# Mutating an antibody against a CheW-like domain

The target is a CheW-like domain-containing protein from Xanthomonadales.

Target sequence: MEFHDAVLLGVSLDTVERAAEIRLAYYPSSQSRERVLGILCFRGVARLNQITDLDALQQHAGPGNISQFVTGEQPGVSHLYLVRGLIEIVANAVAFHAVPDSWQQPLRSLDVT

Starting antibody Fv, numbered sequentially along each chain: VH: QVQLQESGPGLVKPSETLSLTCTVSGFSVSDDYLHWVRQAPGKGLEWLGVILPDGNTYYNTPFTSRLTISVDTSKNQFSLKLSSVTAADTAVYYCARHYMSAISHWGQGTLVTVSS VL: EIVLTQSPDFQSVTPKEKVTITCRASQSVDKWLHWYQQKPDQSPKLLIKHADWVRSGIPSRFSGSGSGTDFTLTINSLEAEDAATYYCQQGYNKLLTFGQGTKLEIK

Modelled complex:
């Protein structure tokens, strides 16, 4: 799945369940004019490294602040490449789920908590 | 640790309003999807409704005219009010947290009996 | 409304046997189908999400499969502690629904 020009909406980490979730808005095909919501789900998380420039992410939210998602070049390693940043997740498994149309909702801003 | 705990009267008279509060810890009520689910004695689980971080609510069809779910951020609580109750509303009521795409954390449940 | 029909409603099972529980949805829910275990006098416990993602801490004898309308929960070598009622639940639309439940008892 290519996530060119997608928008990062949020990152959640559950250290007890060793699970992570990256929420994003993406173009479902090269011909789509509108983004839809999707979720990258990680289980068996051993490591999460995050270098994010929140000002840059917000400034580029219109055209997109995700350049690509790469997984499996090293076993268990995934990279989400961002405008002026990167998220690396080392995990046992990753799955992508498109959010169903009925649950498409106004996007939450990135939270600093 | 994430915890949810239901509280409220265990006995409610017919035609009155059932009112329950869920007190949570380990997360903020403003950050997650928050559900109420009930289970009549000997019966299955019945979803009642959800409140979202933006304040929007969605209720199961039979309850749309009687059910209100609300949040009190200052107390880190959310609540359920069900008006005009009958004996059919006798059930164990659970509050629950929707985290990472599923209803992952549940309260202990509290039995509410509707009886004269 | 998306109706979830589980089968069987009830099963009495000998330890170490393989148990299969099915859930059929009245329309496609893609992989937005979750499984819960509820032991007597306890709250439901999320076992499996998105049809086949078994949660951390759940014994490896539990597995799930399916997509669309037909889903299966499998317990490969039943243990006495698995006596419980099992529910499927869809989160595909805003009107969340549960299956009617499958009660497993130990012979």
């Amino acid at each position: 799945m290519e996530f060119h020009d997608a928008v990062l909406l949020g990152v959640s980490l559950d250290t007890v369940e060793r699970a992570a979730e990256i929420r994003l808005a993406y173009y479902p095909s090269s011909q789509s004019r509108e983004r839809v919501l999707g979720i990258l789900c990680f289980r068996g998380v051993a490591r999460l490294n995050q270098i994010t420039d929140l000002d840059a992410l917000q400034q580029h939210a219109g055209p997109g602040n995700i350049s690509q998602f790469v997984t499996g070049e090293q076993p268990g390693v995934s990279h989400l490449y961002l405008v002026r940043g990167l998220i690396e997740i080392v995990a046992n498994a990753v799955a992508f789920h498109a959010v169903p149309d009925s649950w498409q909702q106004p996007l939450r801003s990135l939270d600093v908590t | 640790q994430v915890q949810l705990q239901e509280s409220g009267p265990g006995l409610v008279k017919p035609s009155e309003t059932l009112s329950l509060t869920c007190t949570v810890s380990g997360f903020s009520v403003s950050d997650d999807y928050l559900h109420w689910v009930r289970q009549a004695p000997g019966k299955g689980l019945e979803w009642l409704g959800v409140i979202l971080p933006d304040g929007n609510t969605y209720y199961n069809t039979p309850f749309t005219s009687r059910l209100t779910i609300s949040v009190d951020t200052s107390k880190n609580q959310f609540s359920l009010k069900l008006s005009s109750v009958t004996a059919a509303d006798t059930a164990v009521y659970y509050c629950a947290r929707h985290y990472m795409s599923a209803i992952s954390h549940w309260g202990q449940g509290t039995l509410v009996t509707v009886s004269s | 409304e998306i109706v979830l029909t589980q089968s069987p409603d009830f099963q009495s099972v000998t330890p170490k046997e393989k148990v299969t529980i099915t859930c059929r949805a009245s329309q496609s829910v893609d992989k937005w189908l979750h499984w819960y275990q509820q032991k007597p006098d306890q709250s439901p416990k999320l076992l499996i999400k998105h049809a086949d993602w078994v949660r951390s801490g759940i014994p490896s004898r539990f597995s799930g499969s399916g997509s669309g309308t037909d889903f299966t929960l499998t317990i490969n070598s039943l243990e006495a502690e698995d006596a419980a009622t099992y529910y499927c639940q869809q989160g595909y639309n805003k009107l969340l629904t549960f299956g009617q439940g499958t009660k497993l008892e130990i012979k």

All structures and changes in binding here are predictions, not measurements.

1. Problem: The starting antibody is the first template. What do heavy-chain Asp31Thr and light-chain Asp52Arg + Tyr92Phe do to it? Solution: They are predicted to weaken binding greatly. In the template, Tyr92 rests on target Pro100, Asp52 grazes target Arg43, and Asp31 makes no lasting contact. The mutant cannot be placed reliably, so repulsion between Arg52 and target Arg43 is only a possibility.

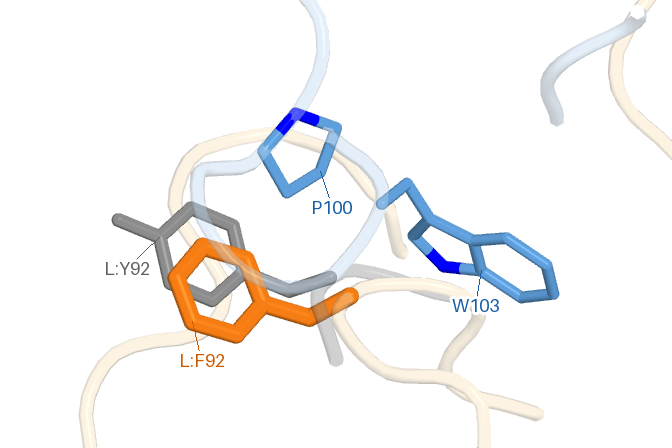
Light-chain Tyr92Phe near target Pro100 and Trp103, with the old side chain gray, the new one orange and the target blue. Here and below, any dashes link polar atoms that lie close in one sampled model; a bond that most other predictions lack is treated as absent in the text.

2. Problem: How does light-chain Arg55Lys + Leu96Trp fare? Solution: The mutant is predicted to bind far worse. Arg55 forms a salt bridge with target Glu17, and Leu96 lies against target Trp103. Lysine has less reach and tryptophan more bulk, but without a dependable structure neither can be blamed.

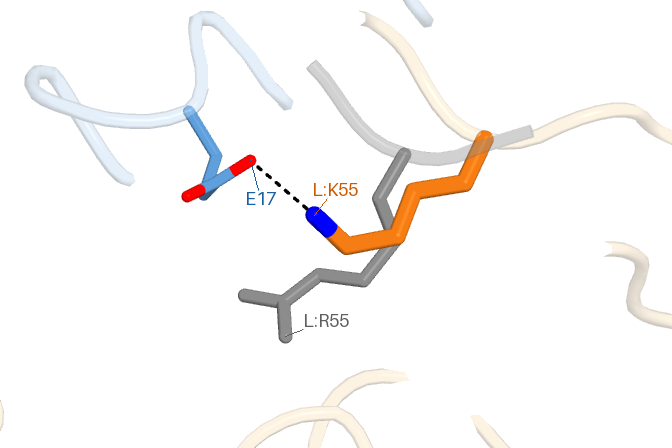
Light-chain Arg55Lys beside target Glu17.

3. Problem: What follows from light-chain Val54Lys + Ser56Arg? Solution: The pair is expected to reduce affinity. Position 54 still only brushes target Arg43. Arg56 keeps serine's contact with target Glu17 and hydrogen-bonds to the Val16 backbone, but it also meets target Arg18, whose like charge may outweigh that gain.

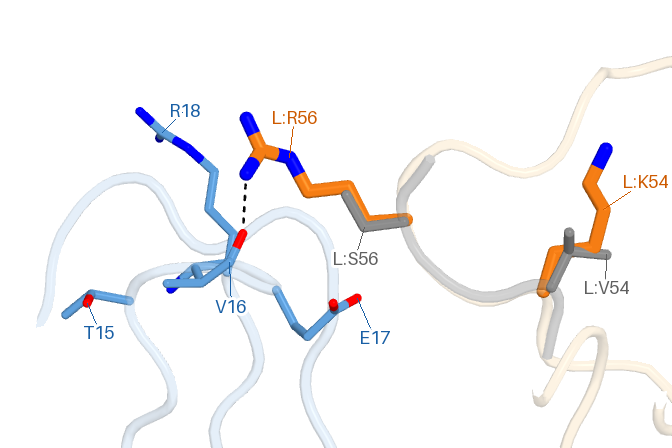
Light-chain Val54Lys + Ser56Arg with target Val16, Glu17 and Arg18.

4. Problem: What does light-chain Trp53Glu + Asn93Ser do? Solution: It is predicted to strengthen binding, and this mutant becomes the template. Trp53 covers target Cys41, Phe42 and Arg43, whereas Glu53 keeps the Arg43 contact and hydrogen-bonds to target His97. Ser93 loses asparagine's backbone hydrogen bond to target Trp103. An acid plausibly suits the Arg43 and His97 patch, though neither mutation is tested alone.

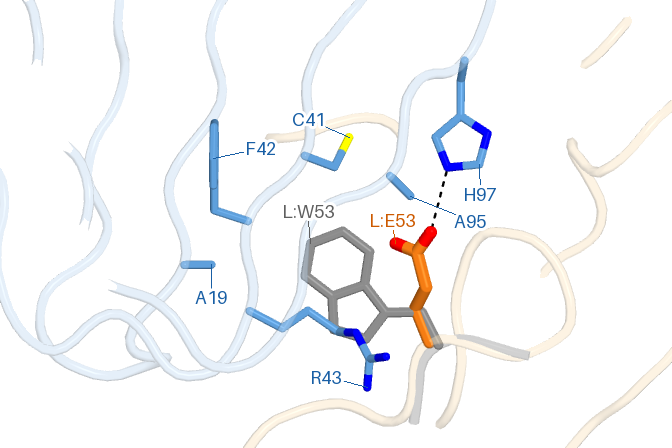
Light-chain Trp53Glu among target Cys41, Phe42, Arg43 and His97.

5. Problem: What about light-chain Trp32Phe + Glu53Gln + Ser56Tyr? Solution: These mutations are expected to reduce affinity sharply, and the complex cannot be modelled with confidence. Trp32 touches target His97 and Pro100 and hydrogen-bonds to the Ala98 backbone, a bond phenylalanine's ring cannot make. Gln53 removes the charge beside target Arg43, and Tyr56 adds bulk where serine meets target Glu17.

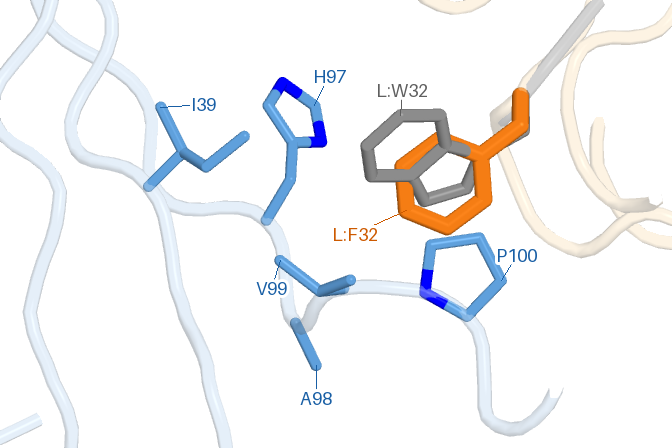
Light-chain Trp32Phe with target His97, Ala98 and Pro100.

6. Problem: How does heavy-chain Tyr33Asp + Met100Gln compare with the template? Solution: It is predicted to bind much worse. Tyr33 leans on target Trp103, which Asp33 hardly reaches. Met100 spans target Ser12 to Asp14 and Ala19 to Glu21, while Gln100 retains only Glu21. Lost nonpolar packing is a likely cause.

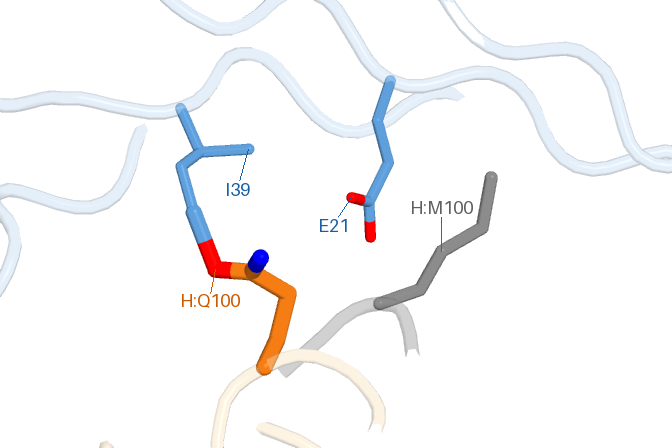
Heavy-chain Met100Gln near target Glu21 and Ile39, with the old binder overlaid on the new pose.

7. Problem: What comes of heavy-chain Leu52Asp + Tyr99Asn? Solution: Binding is predicted to weaken. Position 52 has no stable contact either way. Asn99 gives up tyrosine's contact with target Asp14, and neighboring Met100 loses target Ser12 to Asp14. Gains elsewhere, including a salt bridge from light-chain Lys49 to target Glu21, apparently fail to compensate.

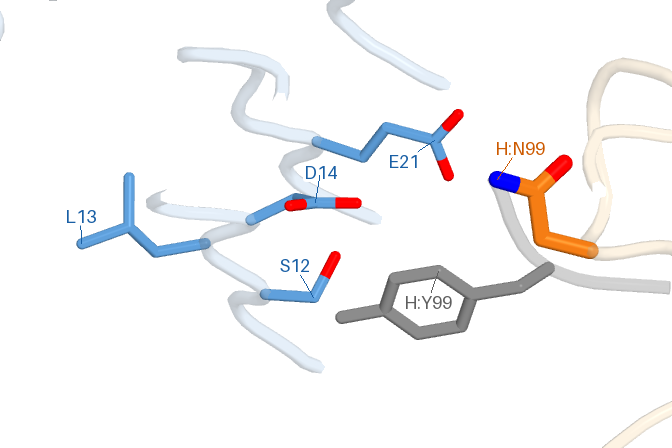
Heavy-chain Tyr99Asn with target Ser12, Leu13, Asp14 and Glu21.

8. Problem: What do heavy-chain His98Leu + Met100Leu and light-chain Gly91Leu do? Solution: They are expected to enhance affinity greatly, making this mutant the template. Leu98, like histidine, makes no lasting target contact, Leu100 keeps only target Ser12, Ala19 and Glu21, and Leu91 preserves the backbone hydrogen bond to target Trp103. In the light chain, Trp32 gains target Ile39, Lys49 forms a salt bridge with target Glu17, and Ser56 bonds to that residue's backbone, while Tyr92 loses a backbone bond to target Trp103. The leucines may act indirectly, by settling the loops.

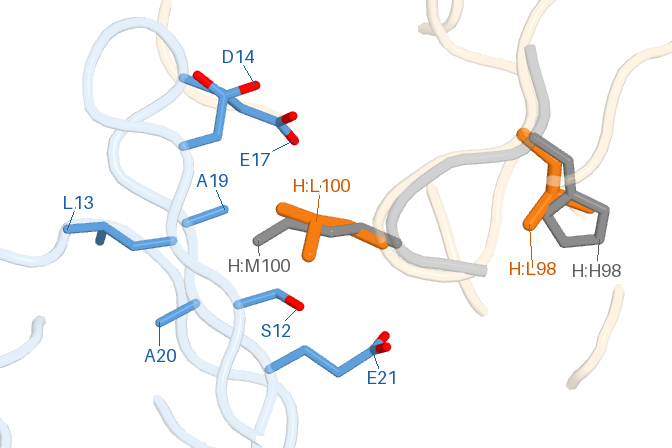
Heavy-chain His98Leu + Met100Leu with target Ser12, Glu17, Ala19 and Glu21.

9. Problem: How does heavy-chain Tyr33Thr + Ser101Thr turn out? Solution: This mutant is predicted to bind worse. Thr33 loses target Trp103, and Thr101 trades serine's hydrogen bond to target Glu21 for contact with Ile39. Either loss could matter, as could that of the light-chain Lys49 salt bridge.

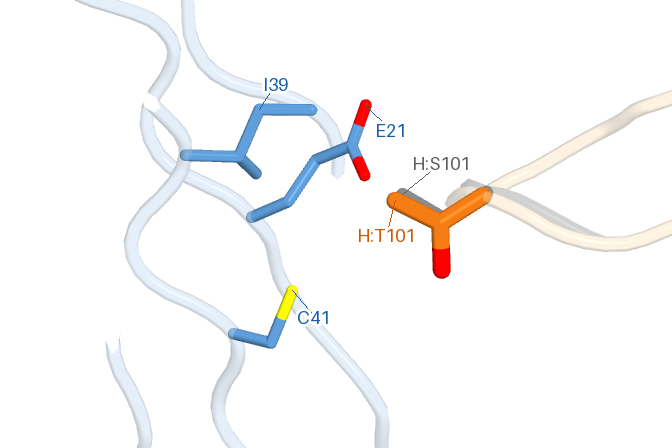
Heavy-chain Ser101Thr near target Glu21, Ile39 and Cys41.

10. Problem: What happens with heavy-chain Tyr99Phe and light-chain Glu53Met + Lys94Pro? Solution: Together they are expected to reduce affinity. The new residues still touch the target, but hydrogen bonds disappear: Tyr99 to the target Leu13 backbone, Glu53 to target His97, and Lys94 to the target Ser102 backbone. Packing alone seems a poor substitute.

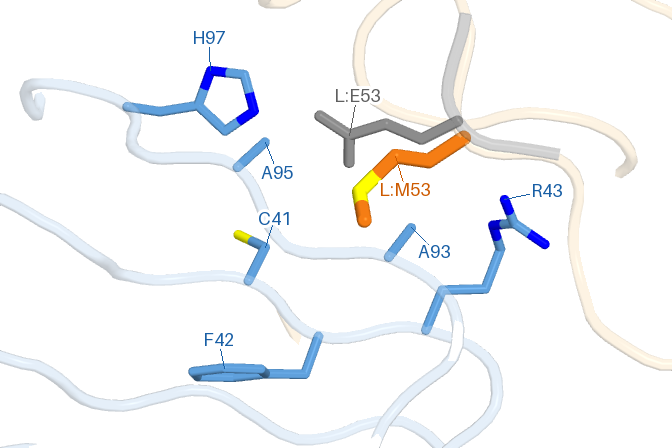
Light-chain Glu53Met among target Cys41, Arg43, Ala93 and His97.

11. Problem: What about heavy-chain Leu100Phe with light-chain Lys94Glu + Leu96Arg? Solution: The combination is predicted to weaken binding. The antibody shifts, and Phe100 covers more target than leucine does. However, Glu94 loses lysine's hold on target Ser102 and Trp103, and Arg96 puts a charge against that tryptophan, perhaps offsetting the broader contact.

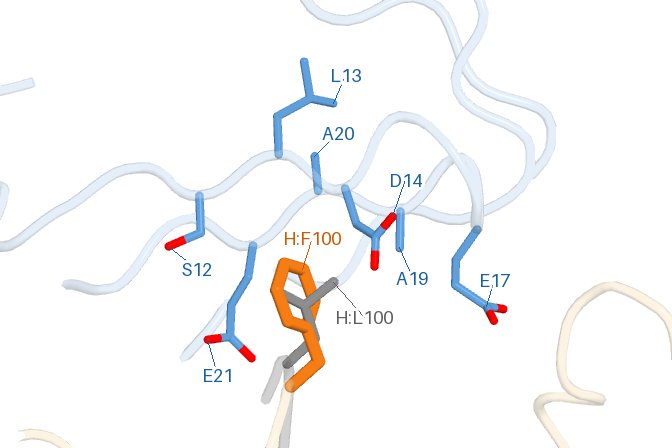
Heavy-chain Leu100Phe with target Ser12 to Asp14 and Ala19 to Glu21.

12. Problem: How does light-chain Lys49Tyr + Arg55Tyr fare? Solution: It is predicted to bind far worse. Both template residues form salt bridges with target Glu17, which neutral tyrosine cannot do. That is a plausible cause, although the mutant's placement is uncertain.

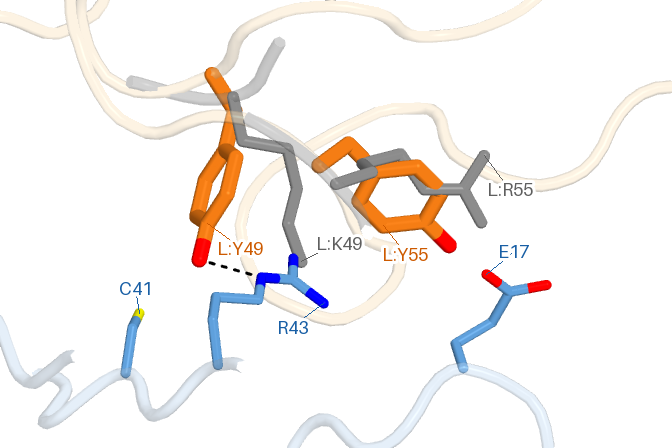
Light-chain Lys49Tyr + Arg55Tyr with target Glu17, Cys41 and Arg43.

13. Problem: What does light-chain Asp52Trp + Val54Trp + Lys94Leu do? Solution: It is expected to reduce affinity substantially. Trp52 remains peripheral, Trp54 presses more fully on target Arg43, and Leu94 reaches target Pro106 but loses the Ser102 hydrogen bond. Light-chain Glu53 and Lys49 part from target Arg43 and Glu17, respectively, suggesting that the added packing displaces more useful contacts.

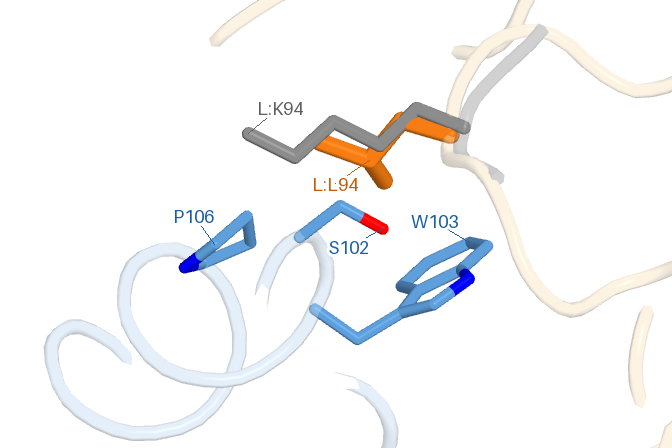
Light-chain Lys94Leu beside target Ser102, Trp103 and Pro106.

14. Problem: What follows from light-chain Val54Thr + Lys94Ala? Solution: Binding is predicted to weaken. Position 54 still skims target Arg43, while Ala94 touches target Trp103 and bonds to Ser102 through its own backbone. These local changes explain little, though the light-chain Lys49 salt bridge is also lost.

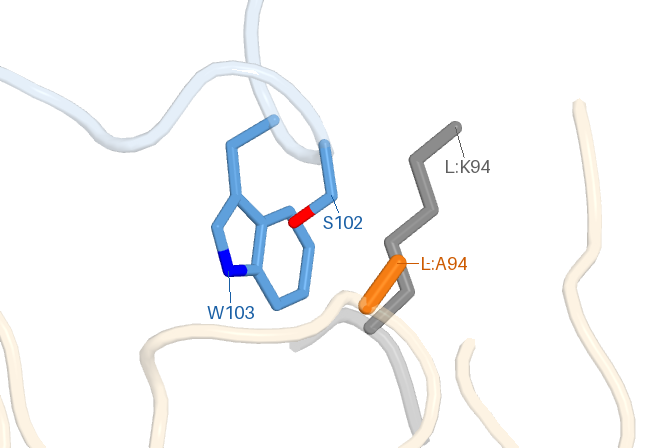
Light-chain Lys94Ala beside target Ser102 and Trp103.

15. Problem: What comes of heavy-chain Tyr99Phe with light-chain Arg55Met + Lys94Pro? Solution: The mutant is predicted to bind worse. Met55 touches target Glu17 without arginine's salt bridge, and Phe99 and Pro94 again forfeit hydrogen bonds to the target backbone. New contact between heavy-chain Tyr58 and target Leu107 seems insufficient to replace them.

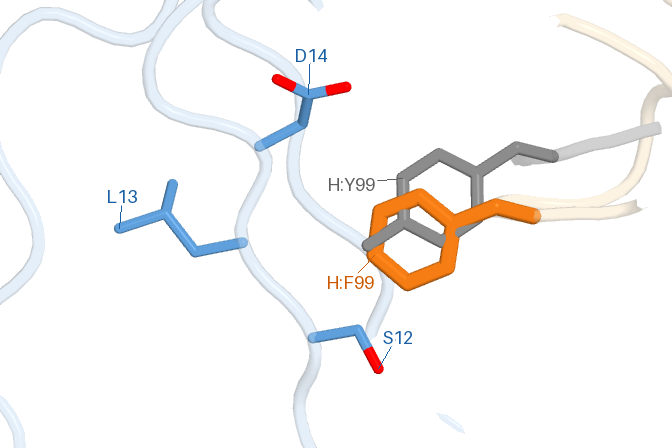
Heavy-chain Tyr99Phe near target Ser12, Leu13 and Asp14.

16. Problem: How does light-chain Glu53Asp + Tyr92Thr turn out? Solution: It is predicted to weaken binding severely, and no reliable structure emerges. Aspartate may be too short to match glutamate's contacts with target Arg43 and His97, and threonine lacks tyrosine's broad surface for meeting target Pro100.

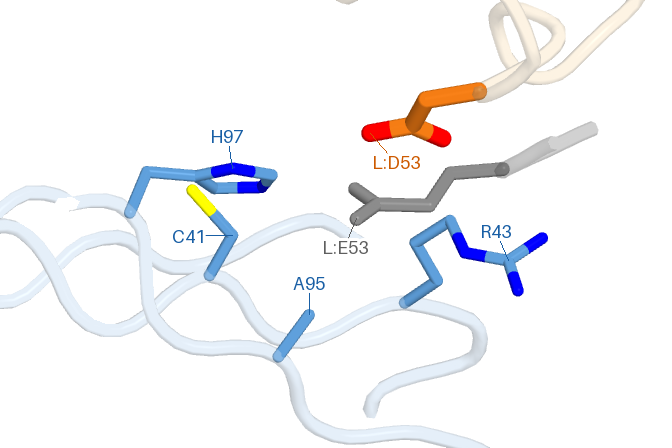
Light-chain Glu53Asp with target Arg43 and His97.

17. Problem: What happens with heavy-chain Tyr99Asn and light-chain Glu53Ile? Solution: The pair is expected to reduce affinity greatly. It replaces the residues that hydrogen-bond to target Leu13 and His97. Losing those bonds could explain the result, but the new contacts are too uncertain to read.

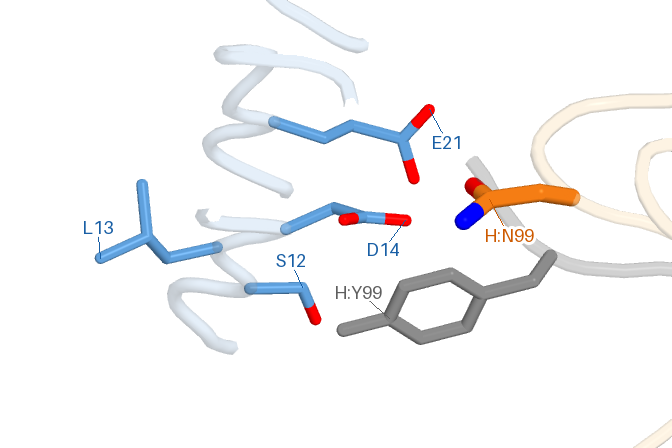
Heavy-chain Tyr99Asn near target Ser12 to Asp14, with the mutant overlaid on the template's pose.

18. Problem: What does light-chain Ser93Arg + Leu96Phe do? Solution: The mutant is predicted to bind much worse. Arg93, like serine, only brushes target Ser102 and Trp103, and Phe96, like leucine, rests on Trp103. The light-chain Lys49 salt bridge disappears, but the contacts do not clearly explain so large a drop.

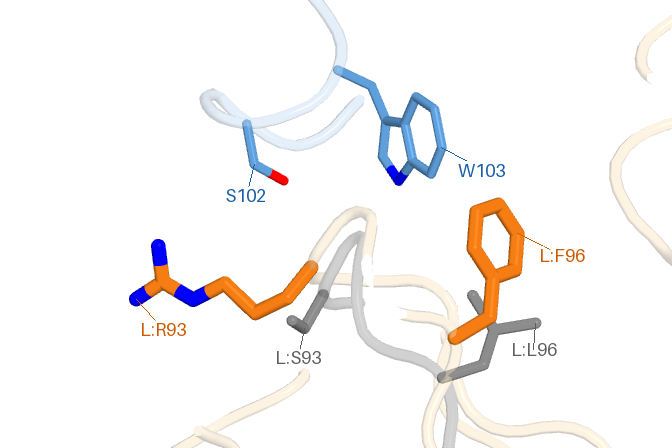
Light-chain Ser93Arg + Leu96Phe with target Ser102 and Trp103.

The best design is mutant 8, which is predicted to bind far better than the starting antibody, with a confidently modelled interface. It carries heavy-chain His98Leu + Met100Leu and light-chain Trp53Glu + Gly91Leu + Asn93Ser.

Final sequence: VH: QVQLQESGPGLVKPSETLSLTCTVSGFSVSDDYLHWVRQAPGKGLEWLGVILPDGNTYYNTPFTSRLTISVDTSKNQFSLKLSSVTAADTAVYYCARLYLSAISHWGQGTLVTVSS VL: EIVLTQSPDFQSVTPKEKVTITCRASQSVDKWLHWYQQKPDQSPKLLIKHADEVRSGIPSRFSGSGSGTDFTLTINSLEAEDAATYYCQQLYSKLLTFGQGTKLEIK

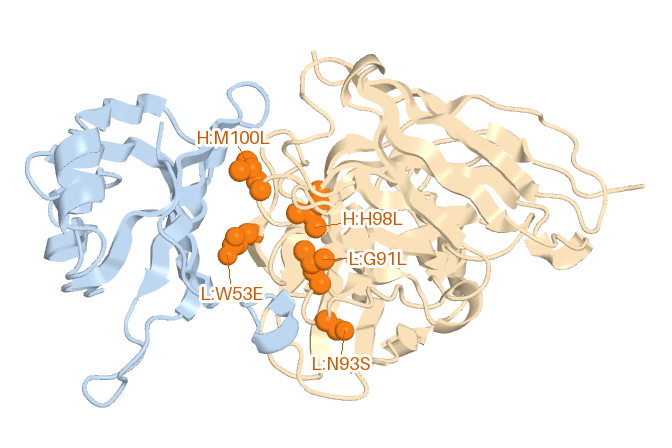
The final complex, with the target pale blue, the antibody pale orange and the mutated side chains as orange spheres.

Because every mutant combines mutations, the preferences of single positions are inferred. Around target Trp103 and Pro100, the predictions favor aromatic heavy-chain Tyr33 and light-chain Trp32 and Tyr92, with a moderately sized nonpolar Leu96 in the light chain. They also favor complementary light-chain charges: basic Lys49 and Arg55 at target Glu17, and acidic Glu53 by target Arg43 and His97.

The favored hydrogen bonds run from heavy-chain Tyr99 and Ser101 to target Leu13 and Glu21, and from light-chain Lys94 to target Ser102. Leucines at heavy-chain 98 and 100 and light-chain 91 are favored as a group. The predictions disfavor positive charge beside target Arg18, small polar replacements for the interface tyrosines, larger residues at light-chain 96, and extra packing that costs salt bridges or hydrogen bonds.